# Nanobody variants against a bacterial GCN5-related N-acetyltransferase

Target, a bacterial GCN5-related N-acetyltransferase: MELARKFATSFEVERKAFANSFANLLSAGDAHLSVAELENKTVGYVLGFDHFTFFANGRVAWVEEIMVLEDFRRQGIGKLLMEDFEQWASLRGSKLIALATRRASSFYQALGYDESAVYFRKRL

Starting nanobody and first reference (numbered sequentially, not by an antibody scheme): QVQLVESGGGLVQPGGSLRLSCAASGSISRRILMGWYRQAPGKQRELVAHIFNGGPINYADSVKGRFTISRDNAKNTVYLQMNSLKPEDTAVYYCNEERLRIVSNGRYSSYTDNSWGQGTQVTVSS

The two are predicted to dock like this:
């Protein structure tokens, strides 16, 4: 509960929708949410999920969101968040980690990720 | 745990200069935010300066233009150059690392410990 409050004060979120999503994420067995705290301030987070797949013959971990507050970017916090996510994925036995990015490919390539496929979306 | 050892304090006349050093027992290259604090007799400890690993720097208003913080990651050392010293600068100066931690779903990991050095006395008197 304190984590949810700190998150909401650090990031622009709609309070009612956020509270529902946050509660669901905390109870999910396949979700991983980590926050970076500098002292008592939440300055970034990573959110992801894993799931079984046929194509990987096992679990795949997917980074859904990663965010570092603008004033704290380029200080290595994003790398620390990704390392935490990778540790979680490894402990879960995932065969690979995947994500989509538009502007951060060099960041992920420096972490050892390969360009793979095109991401498509459609609003419903 | 990293140990932080401050040095370079001493007695100096008003208008003088001192350079403080904070030597870390381990690598500081992954330490996001390092800083200097000070505590005068009968006062609360206050921030003097912070420096991010990437270079952004903050100073307390009372020291802007007179003090310069810097870091040398290769030597695992943070410096505070203090110029134009005033009697009001008299205090014990402490080096500190701001605590960064990663907190996750019912599990948590600490990336850094909140570490304080022993302090070094700076006395400015005529």
């Amino acid at each position: 509960m304190e984590l949810a409050r700190k998150f909401a004060t650090s990031f622009e979120v709609e309070r009612k929708a956020f509270a529902n999503s946050f509660a669901n994420l905390l109870s999910a067995g396949d979700a991983h949410l980590s926050v970076a705290e500098l002292e008592n301030k939440t300055v970034g987070y990573v959110l992801g999920f894993d799931h079984f797949t046929f194509f990987a013959n096992g679990r795949v971990a997917w980074v859904e969101e990663i965010m570092v507050l603008e004033d704290f970017r380029r200080q290595g916090i994003g790398k620390l968040l990704m390392e935490d996510f990778e540790q979680w994925a490894s402990l879960r036995g995932s065969k690979l980690i995947a994500l989509a990015t538009r502007r951060a490919s060099s960041f992920y390539q420096a972490l050892g990720y390969d360009e793979s496929a095109v991401y498509f979306r459609k609003r419903l | 745990q990293v140990q932080l050892v401050e040095s370079g304090g001493g007695l100096v006349q008003p208008g003088g200069s001192l350079r403080l050093s904070c030597a870390a027992s381990g690598s500081i290259s992954r330490r996001i935010l390092m800083g200097w604090y000070r505590q005068a007799p009968g006062k609360q400890r206050e921030l003097v300066a912070h420096i991010f690993n990437g270079g952004p720097i903050n100073y307390a208003d009372s020291v802007k233009g007179r003090f310069t913080i810097s870091r040398d990651n290769a030597k695992n050392t943070v410096y505070l150059q203090m110029n134009s010293l005033k009697p009001e600068d008299t205090a014990v100066y402490y080096c500190n690392e701001e605590r960064l931690r990663i907190v996750s779903n019912g599990r948590y990991s600490s990336y850094t410990d909140n570490s304080w050095g022993q302090g070094t006395q700076v006395t400015v008197s005529s």

All structures and binding effects here were computed and would need experimental confirmation.

## Variant 1

For p.Arg101Lys + p.Ser104Ala + p.Arg107Glu, predicted affinity was down. In the reference, binder CDR3 residue Arg101 paired backbones and formed a salt bridge with target Glu37, Ser104 rested on target Ser34, and Arg107 grazed target Trp88. The variant could not be placed reliably, leaving the cause unresolved.

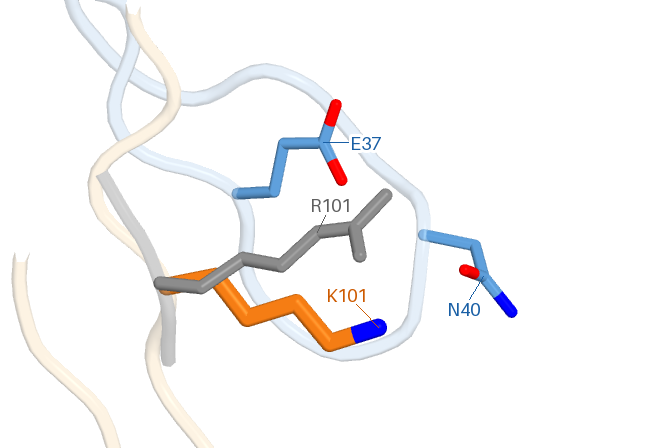
p.Arg101Lys near target Glu37 and Asn40, with the old side chain gray, the new one orange and target residues blue. Only one of the repeated predictions is pictured each time, with dashes for its possible hydrogen bonds; the text goes by what most predictions agree on, which may be fewer bonds.

## Variant 2

Against the reference, p.Phe52Leu + p.Arg101Lys + p.Tyr111Glu ranked about equally for predicted binding and was not kept. In binder CDR2, Leu52 retained target Phe72 but traded target Leu38 for Gln75. Lys101 kept the backbone bond without the salt bridge, and Glu111 gave up the tyrosine's contact with target Leu80. New contacts, from binder Tyr37 to target Glu39 and binder Leu100 to target Ala36, may have compensated.

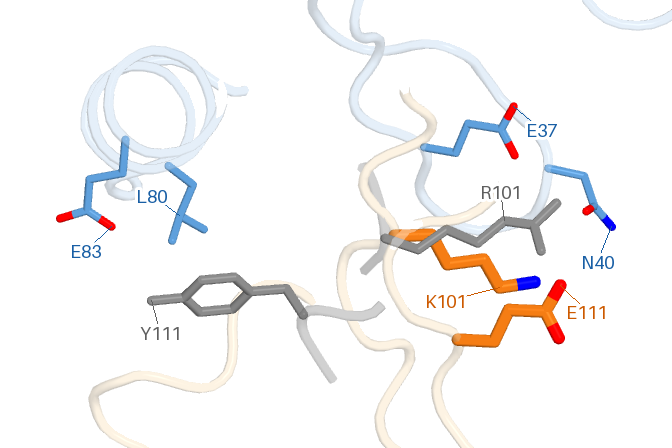
p.Arg101Lys and p.Tyr111Glu with target Glu37, Asn40, Leu80 and Glu83.

## Variant 3

The combination p.Ser104Thr + p.Arg107Pro + p.Tyr111Val seemed to hurt modelled binding. These CDR3 positions had touched target Ser34, Trp88 and Leu80, respectively. No dependable complex emerged, though proline and two β-branched residues could have restricted the loop's shape.

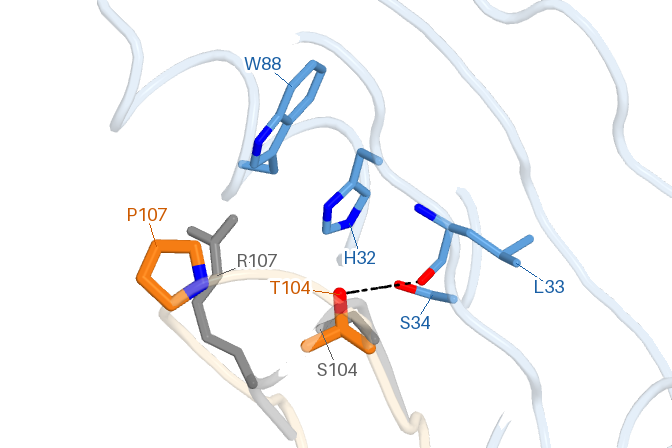
p.Ser104Thr and p.Arg107Pro near target His32, Leu33, Ser34 and Trp88.

## Variant 4

On its own, p.Leu100Tyr lowered predicted affinity. Binder Leu100, in CDR3, had lain against target Leu38, whereas the variant's placement was uncertain. A larger ring with a polar hydroxyl probably suited this hydrophobic spot poorly.

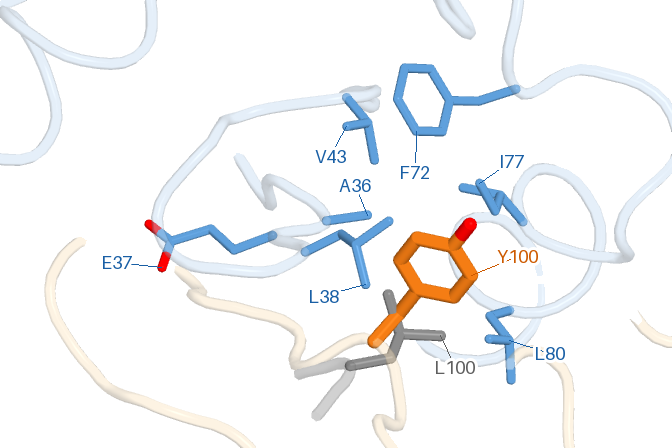
p.Leu100Tyr among target Ala36, Leu38, Phe72, Ile77 and Leu80.

## Variant 5

With p.Ser104Tyr, predicted affinity was essentially flat, and the reference stayed. The ring reached target His32 and Trp88 instead of Ser34, and binder Ile102 picked up target Leu80. In CDR1, Ile32 left target Gln75, and Arg30 moved away from the like-charged target Lys79. The position evidently had room for an aromatic residue, without a net benefit.

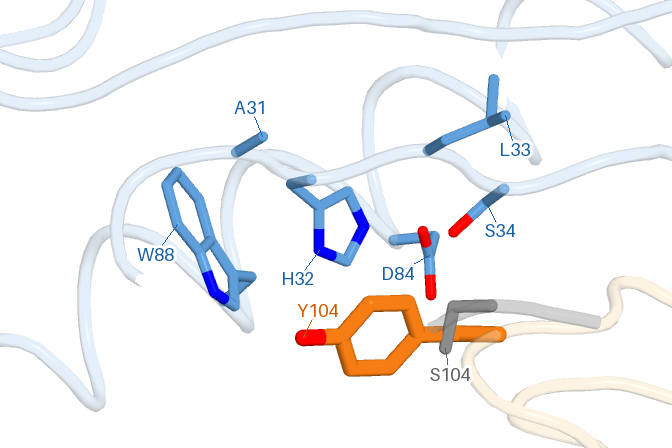
p.Ser104Tyr near target His32, Ser34 and Trp88.

## Variant 6

Compared with the reference, p.Asn105Lys ranked about the same for computed binding and was set aside. Binder Asn105, in CDR3, had hydrogen-bonded to the backbone of target Ala31, while the lysine only brushed target Leu26 and Leu33. That bond therefore appeared dispensable.

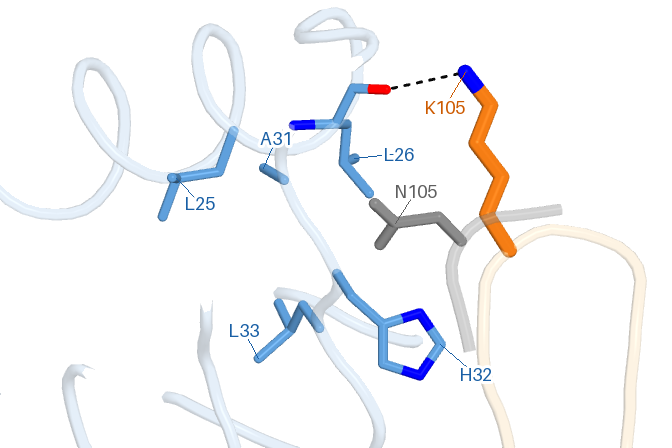
p.Asn105Lys near target Leu26, Ala31 and Leu33.

## Variant 7

The set p.Phe52Leu + p.Gly54Phe + p.Glu98Asn appeared to help modelled binding and became the reference. In CDR3, Asn98 still lay against target Glu39, but without the glutamate's like charge. Leu52 moved from target Leu38 and Phe72 to Gln75. Where Gly54 had only grazed that glutamine, Phe54 bonded to it through its backbone, and binder Asn53 gained a hydrogen bond to it too.

Elsewhere, binder Arg30 left target Lys79 for Leu80, Ile32 shifted from target Gln75 to Leu38, and Leu100 left target Leu38. Less repulsion and better CDR2 anchoring were plausible causes, but no substitution was isolated.

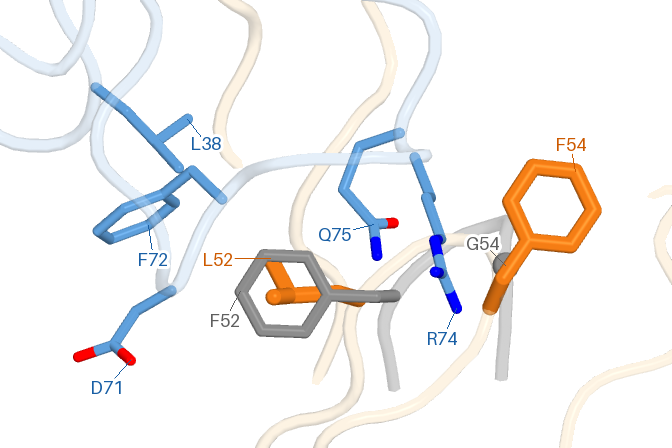
p.Phe52Leu and p.Gly54Phe beside target Leu38, Phe72 and Gln75.

## Variant 8

Introducing p.Arg30Phe + p.Arg99Asn + p.Ser104Leu sharply lowered predicted affinity. In the reference, binder Arg30 rested on target Leu80, Arg99 skimmed target Glu37 and Leu38, and Ser104 hydrogen-bonded to target Ser34. Leucine's side chain could not supply such a bond, but without a trustworthy model the loss could not be assigned.

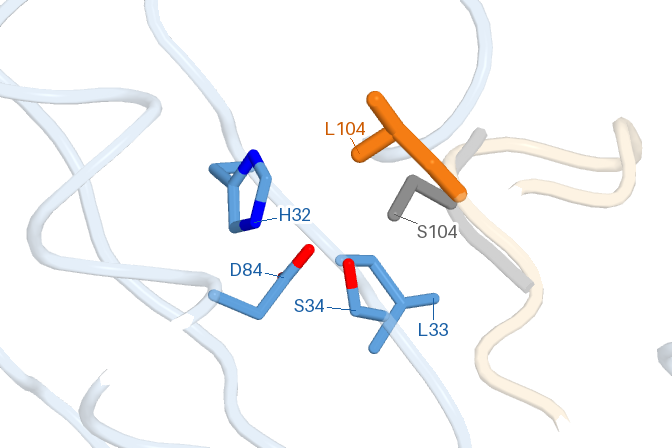
p.Ser104Leu near target His32, Ser34 and Asp84.

## Variant 9

For p.Asn53Glu + p.Leu100Asn + p.Gly106Ser, predicted affinity was far down, with no reliable binding arrangement. Binder Asn53 had bonded to target Gln75, Gly106 had grazed target Leu3, and Leu100 had by now settled against target Ala36, Ile77 and Leu80. A polar amide in that hydrophobic patch was a likely liability, although the other substitutions may have contributed.

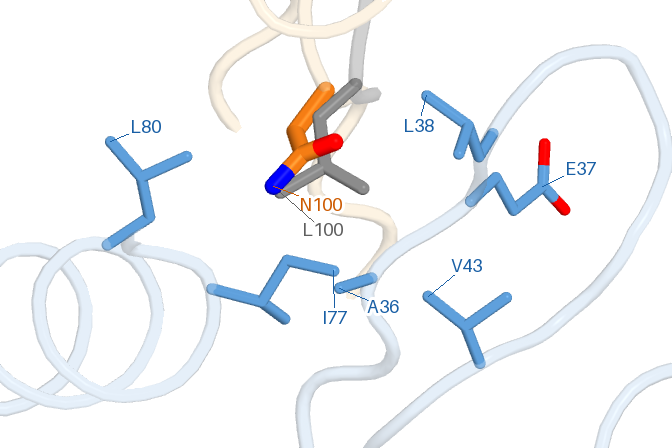
p.Leu100Asn among target Ala36, Ile77 and Leu80.

## Variant 10

Next to the reference, p.Leu33Val + p.Phe54Trp ranked far lower for predicted binding. Binder Leu33, in CDR1, had covered target Leu38 and Glu39, and the Phe54 backbone had bonded to target Gln75. The variant's position was unresolved. Valine may have fallen short, or tryptophan may have crowded the target loop.

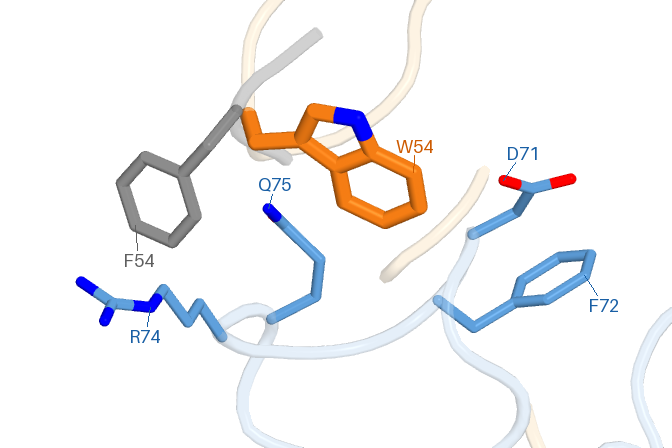
p.Phe54Trp beside target Asp71, Phe72, Arg74 and Gln75.

## Variant 11

The single substitution p.Asp113Tyr seemed to help computed binding and was carried forward. Neither residue at this CDR3 position touched the target consistently, so contacts did not explain the gain. An effect on loop conformation was possible.

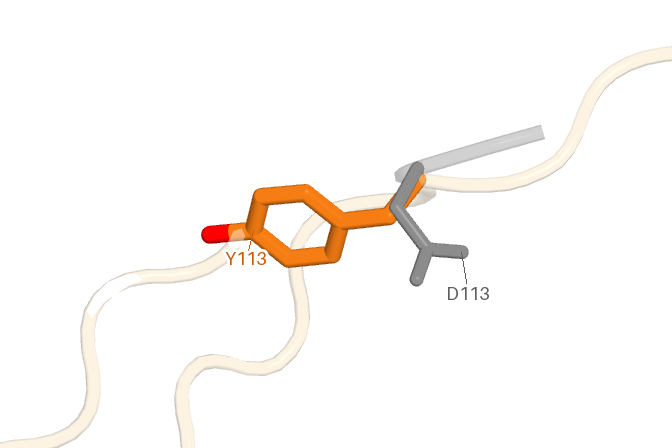
p.Asp113Tyr, with no target residue close enough to be drawn.

## Variant 12

Together, p.Ile32Lys + p.Leu33Thr + p.Gly55Leu greatly reduced predicted affinity and left no credible complex. Binder Ile32 and Leu33 had both leaned on target Leu38, and the Gly55 backbone had bonded to target Gln75. Charged or polar replacements probably matched that leucine badly, and losing glycine may have strained CDR2.

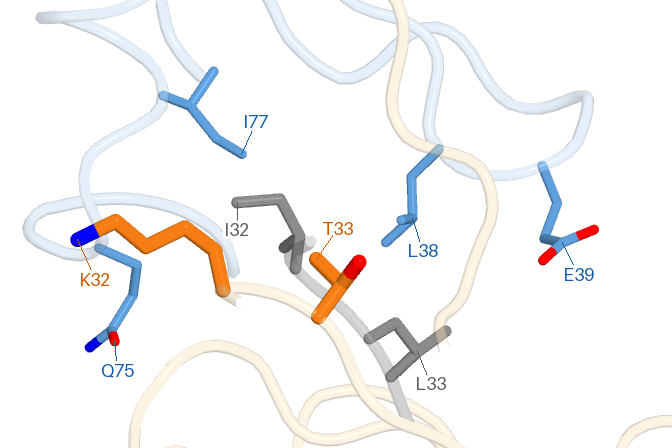
p.Leu33Thr and p.Ile32Lys near target Leu38, Glu39, Gln75 and Ile77.

## Variant 13

With p.Phe54Leu + p.Leu100Val + p.Ile102Tyr, predicted affinity dropped steeply. Binder Phe54 had both bonded to and lain against target Gln75. Leu100 had met target Ala36, Ile77 and Leu80, and Ile102 target Leu80 and Asp84. No convincing arrangement remained. The replacements were all broadly hydrophobic, which suggested that shape mattered too.

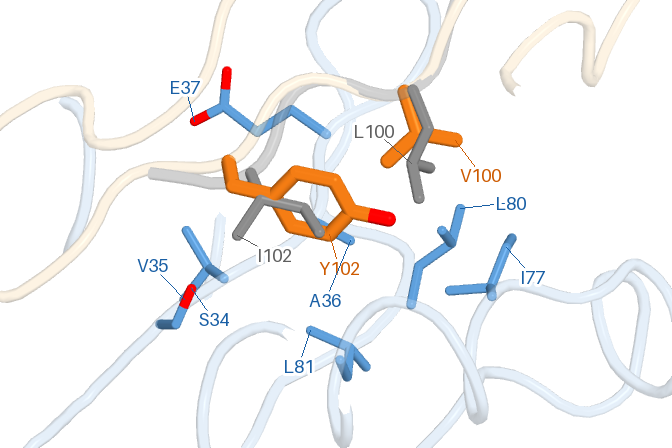
p.Ile102Tyr and p.Leu100Val near target Ala36, Ile77, Leu80 and Leu81.

## Variant 14

Relative to the reference, p.Leu33Tyr + p.Gly55Asn + p.Arg101Asn ranked much lower for modelled binding. Tyr33 still met target Leu38 and Glu39, and Asn101 kept the backbone pairing with target Glu37 but not the salt bridge. Asn55 touched target Gln75 without glycine's backbone bond, and binder Asn53 and Phe54 lost their backbone bonds to it as well. Binder Ile32 left target Leu38, while Ile102 gained target Ala36. The loosened CDR2 anchor offered a plausible explanation.

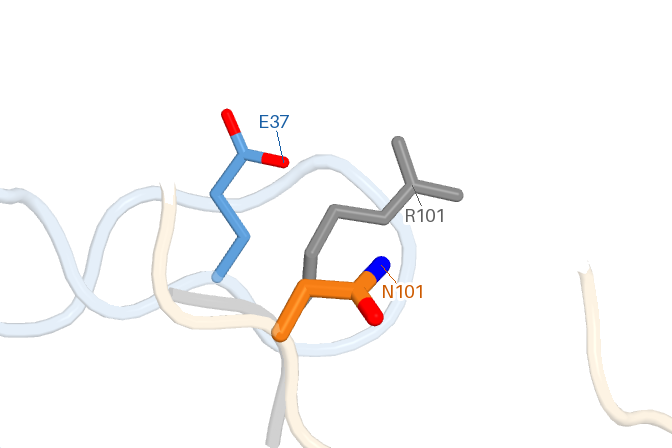
p.Arg101Asn beside target Glu37.

## Variant 15

The combination p.Asn53Lys + p.Arg101Lys + p.Arg107Glu appeared to help predicted binding and became the reference. Lys53 kept its own backbone bond to target Gln75 but lost the asparagine's bond to that residue's backbone. Lys101 paired with target Glu37 without a salt bridge, position 107 made no lasting contact before or after, and binder Ile102 gained target Ala36. These changes did not clearly explain the gain, but the salt bridge was evidently not essential.

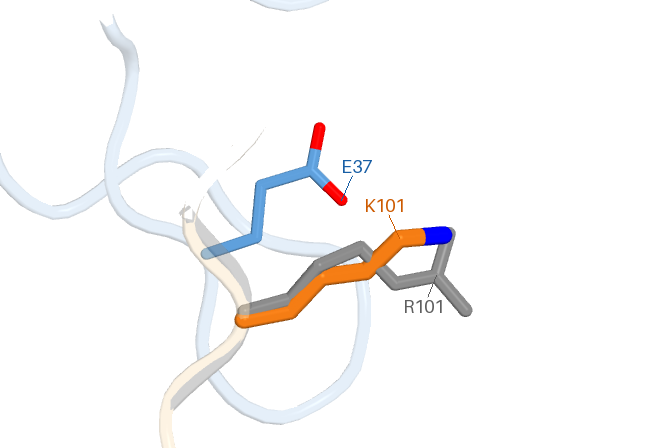
p.Arg101Lys beside target Glu37.

## Variant 16

Adding p.Arg31Thr + p.Ser109Asp raised predicted affinity, and both were kept. Neither binder position, in CDR1 and CDR3 respectively, contacted the target steadily before or after. Any effect was presumably indirect, perhaps through charge or loop shape.

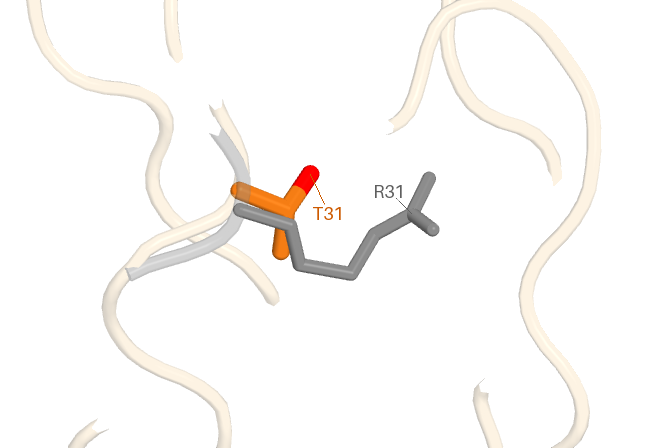
p.Arg31Thr, with no target residue close enough to be drawn.

## Final design

The best design was variant 16, which also carried the substitutions of variants 7, 11 and 15. It ranked far above the start for predicted binding, with moderate confidence in its modelled interface.

Final sequence: QVQLVESGGGLVQPGGSLRLSCAASGSISRTILMGWYRQAPGKQRELVAHILKFGPINYADSVKGRFTISRDNAKNTVYLQMNSLKPEDTAVYYCNENRLKIVSNGEYDSYTYNSWGQGTQVTVSS

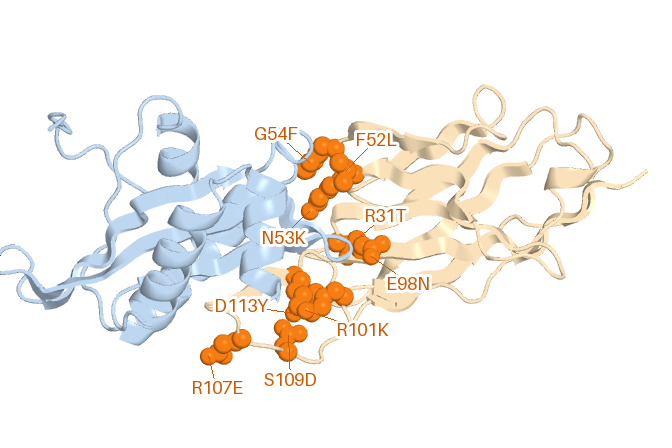
The final complex, with the target pale blue, the binder pale orange and side chains that differ from the start as orange spheres.

## What the predictions favored against this target

The modelled interface rested on CDR3 running along a target strand, with binder Lys101, Val103 and Asn105 pairing backbones with target Glu37, Val35 and Leu33. Side chains had some freedom here: arginine or lysine served at 101, and tyrosine at 104 and lysine at 105 were tolerated in the starting design.

Between those pairings, the predictions favored aliphatic side chains, with binder Leu100 on target Ala36, Ile77 and Leu80, and Ile102 on target Ala36, Leu80, Leu81 and Asp84. In CDR1 they favored Ile32 and Leu33 over target Leu38. In CDR2, Leu52 lay against target Phe72 and Gln75, while the backbones of Lys53, Phe54 and Gly55 held that glutamine. A neutral residue at binder 98 appeared to suit target Glu39.

The predictions argued against like charges facing target Glu39 or Lys79, and against polar or differently shaped residues at the hydrophobic contacts. Every variant replacing binder Ile32, Leu33, Phe54, Gly55, Leu100 or Ile102 fared worse, although only p.Leu100Tyr was tested alone.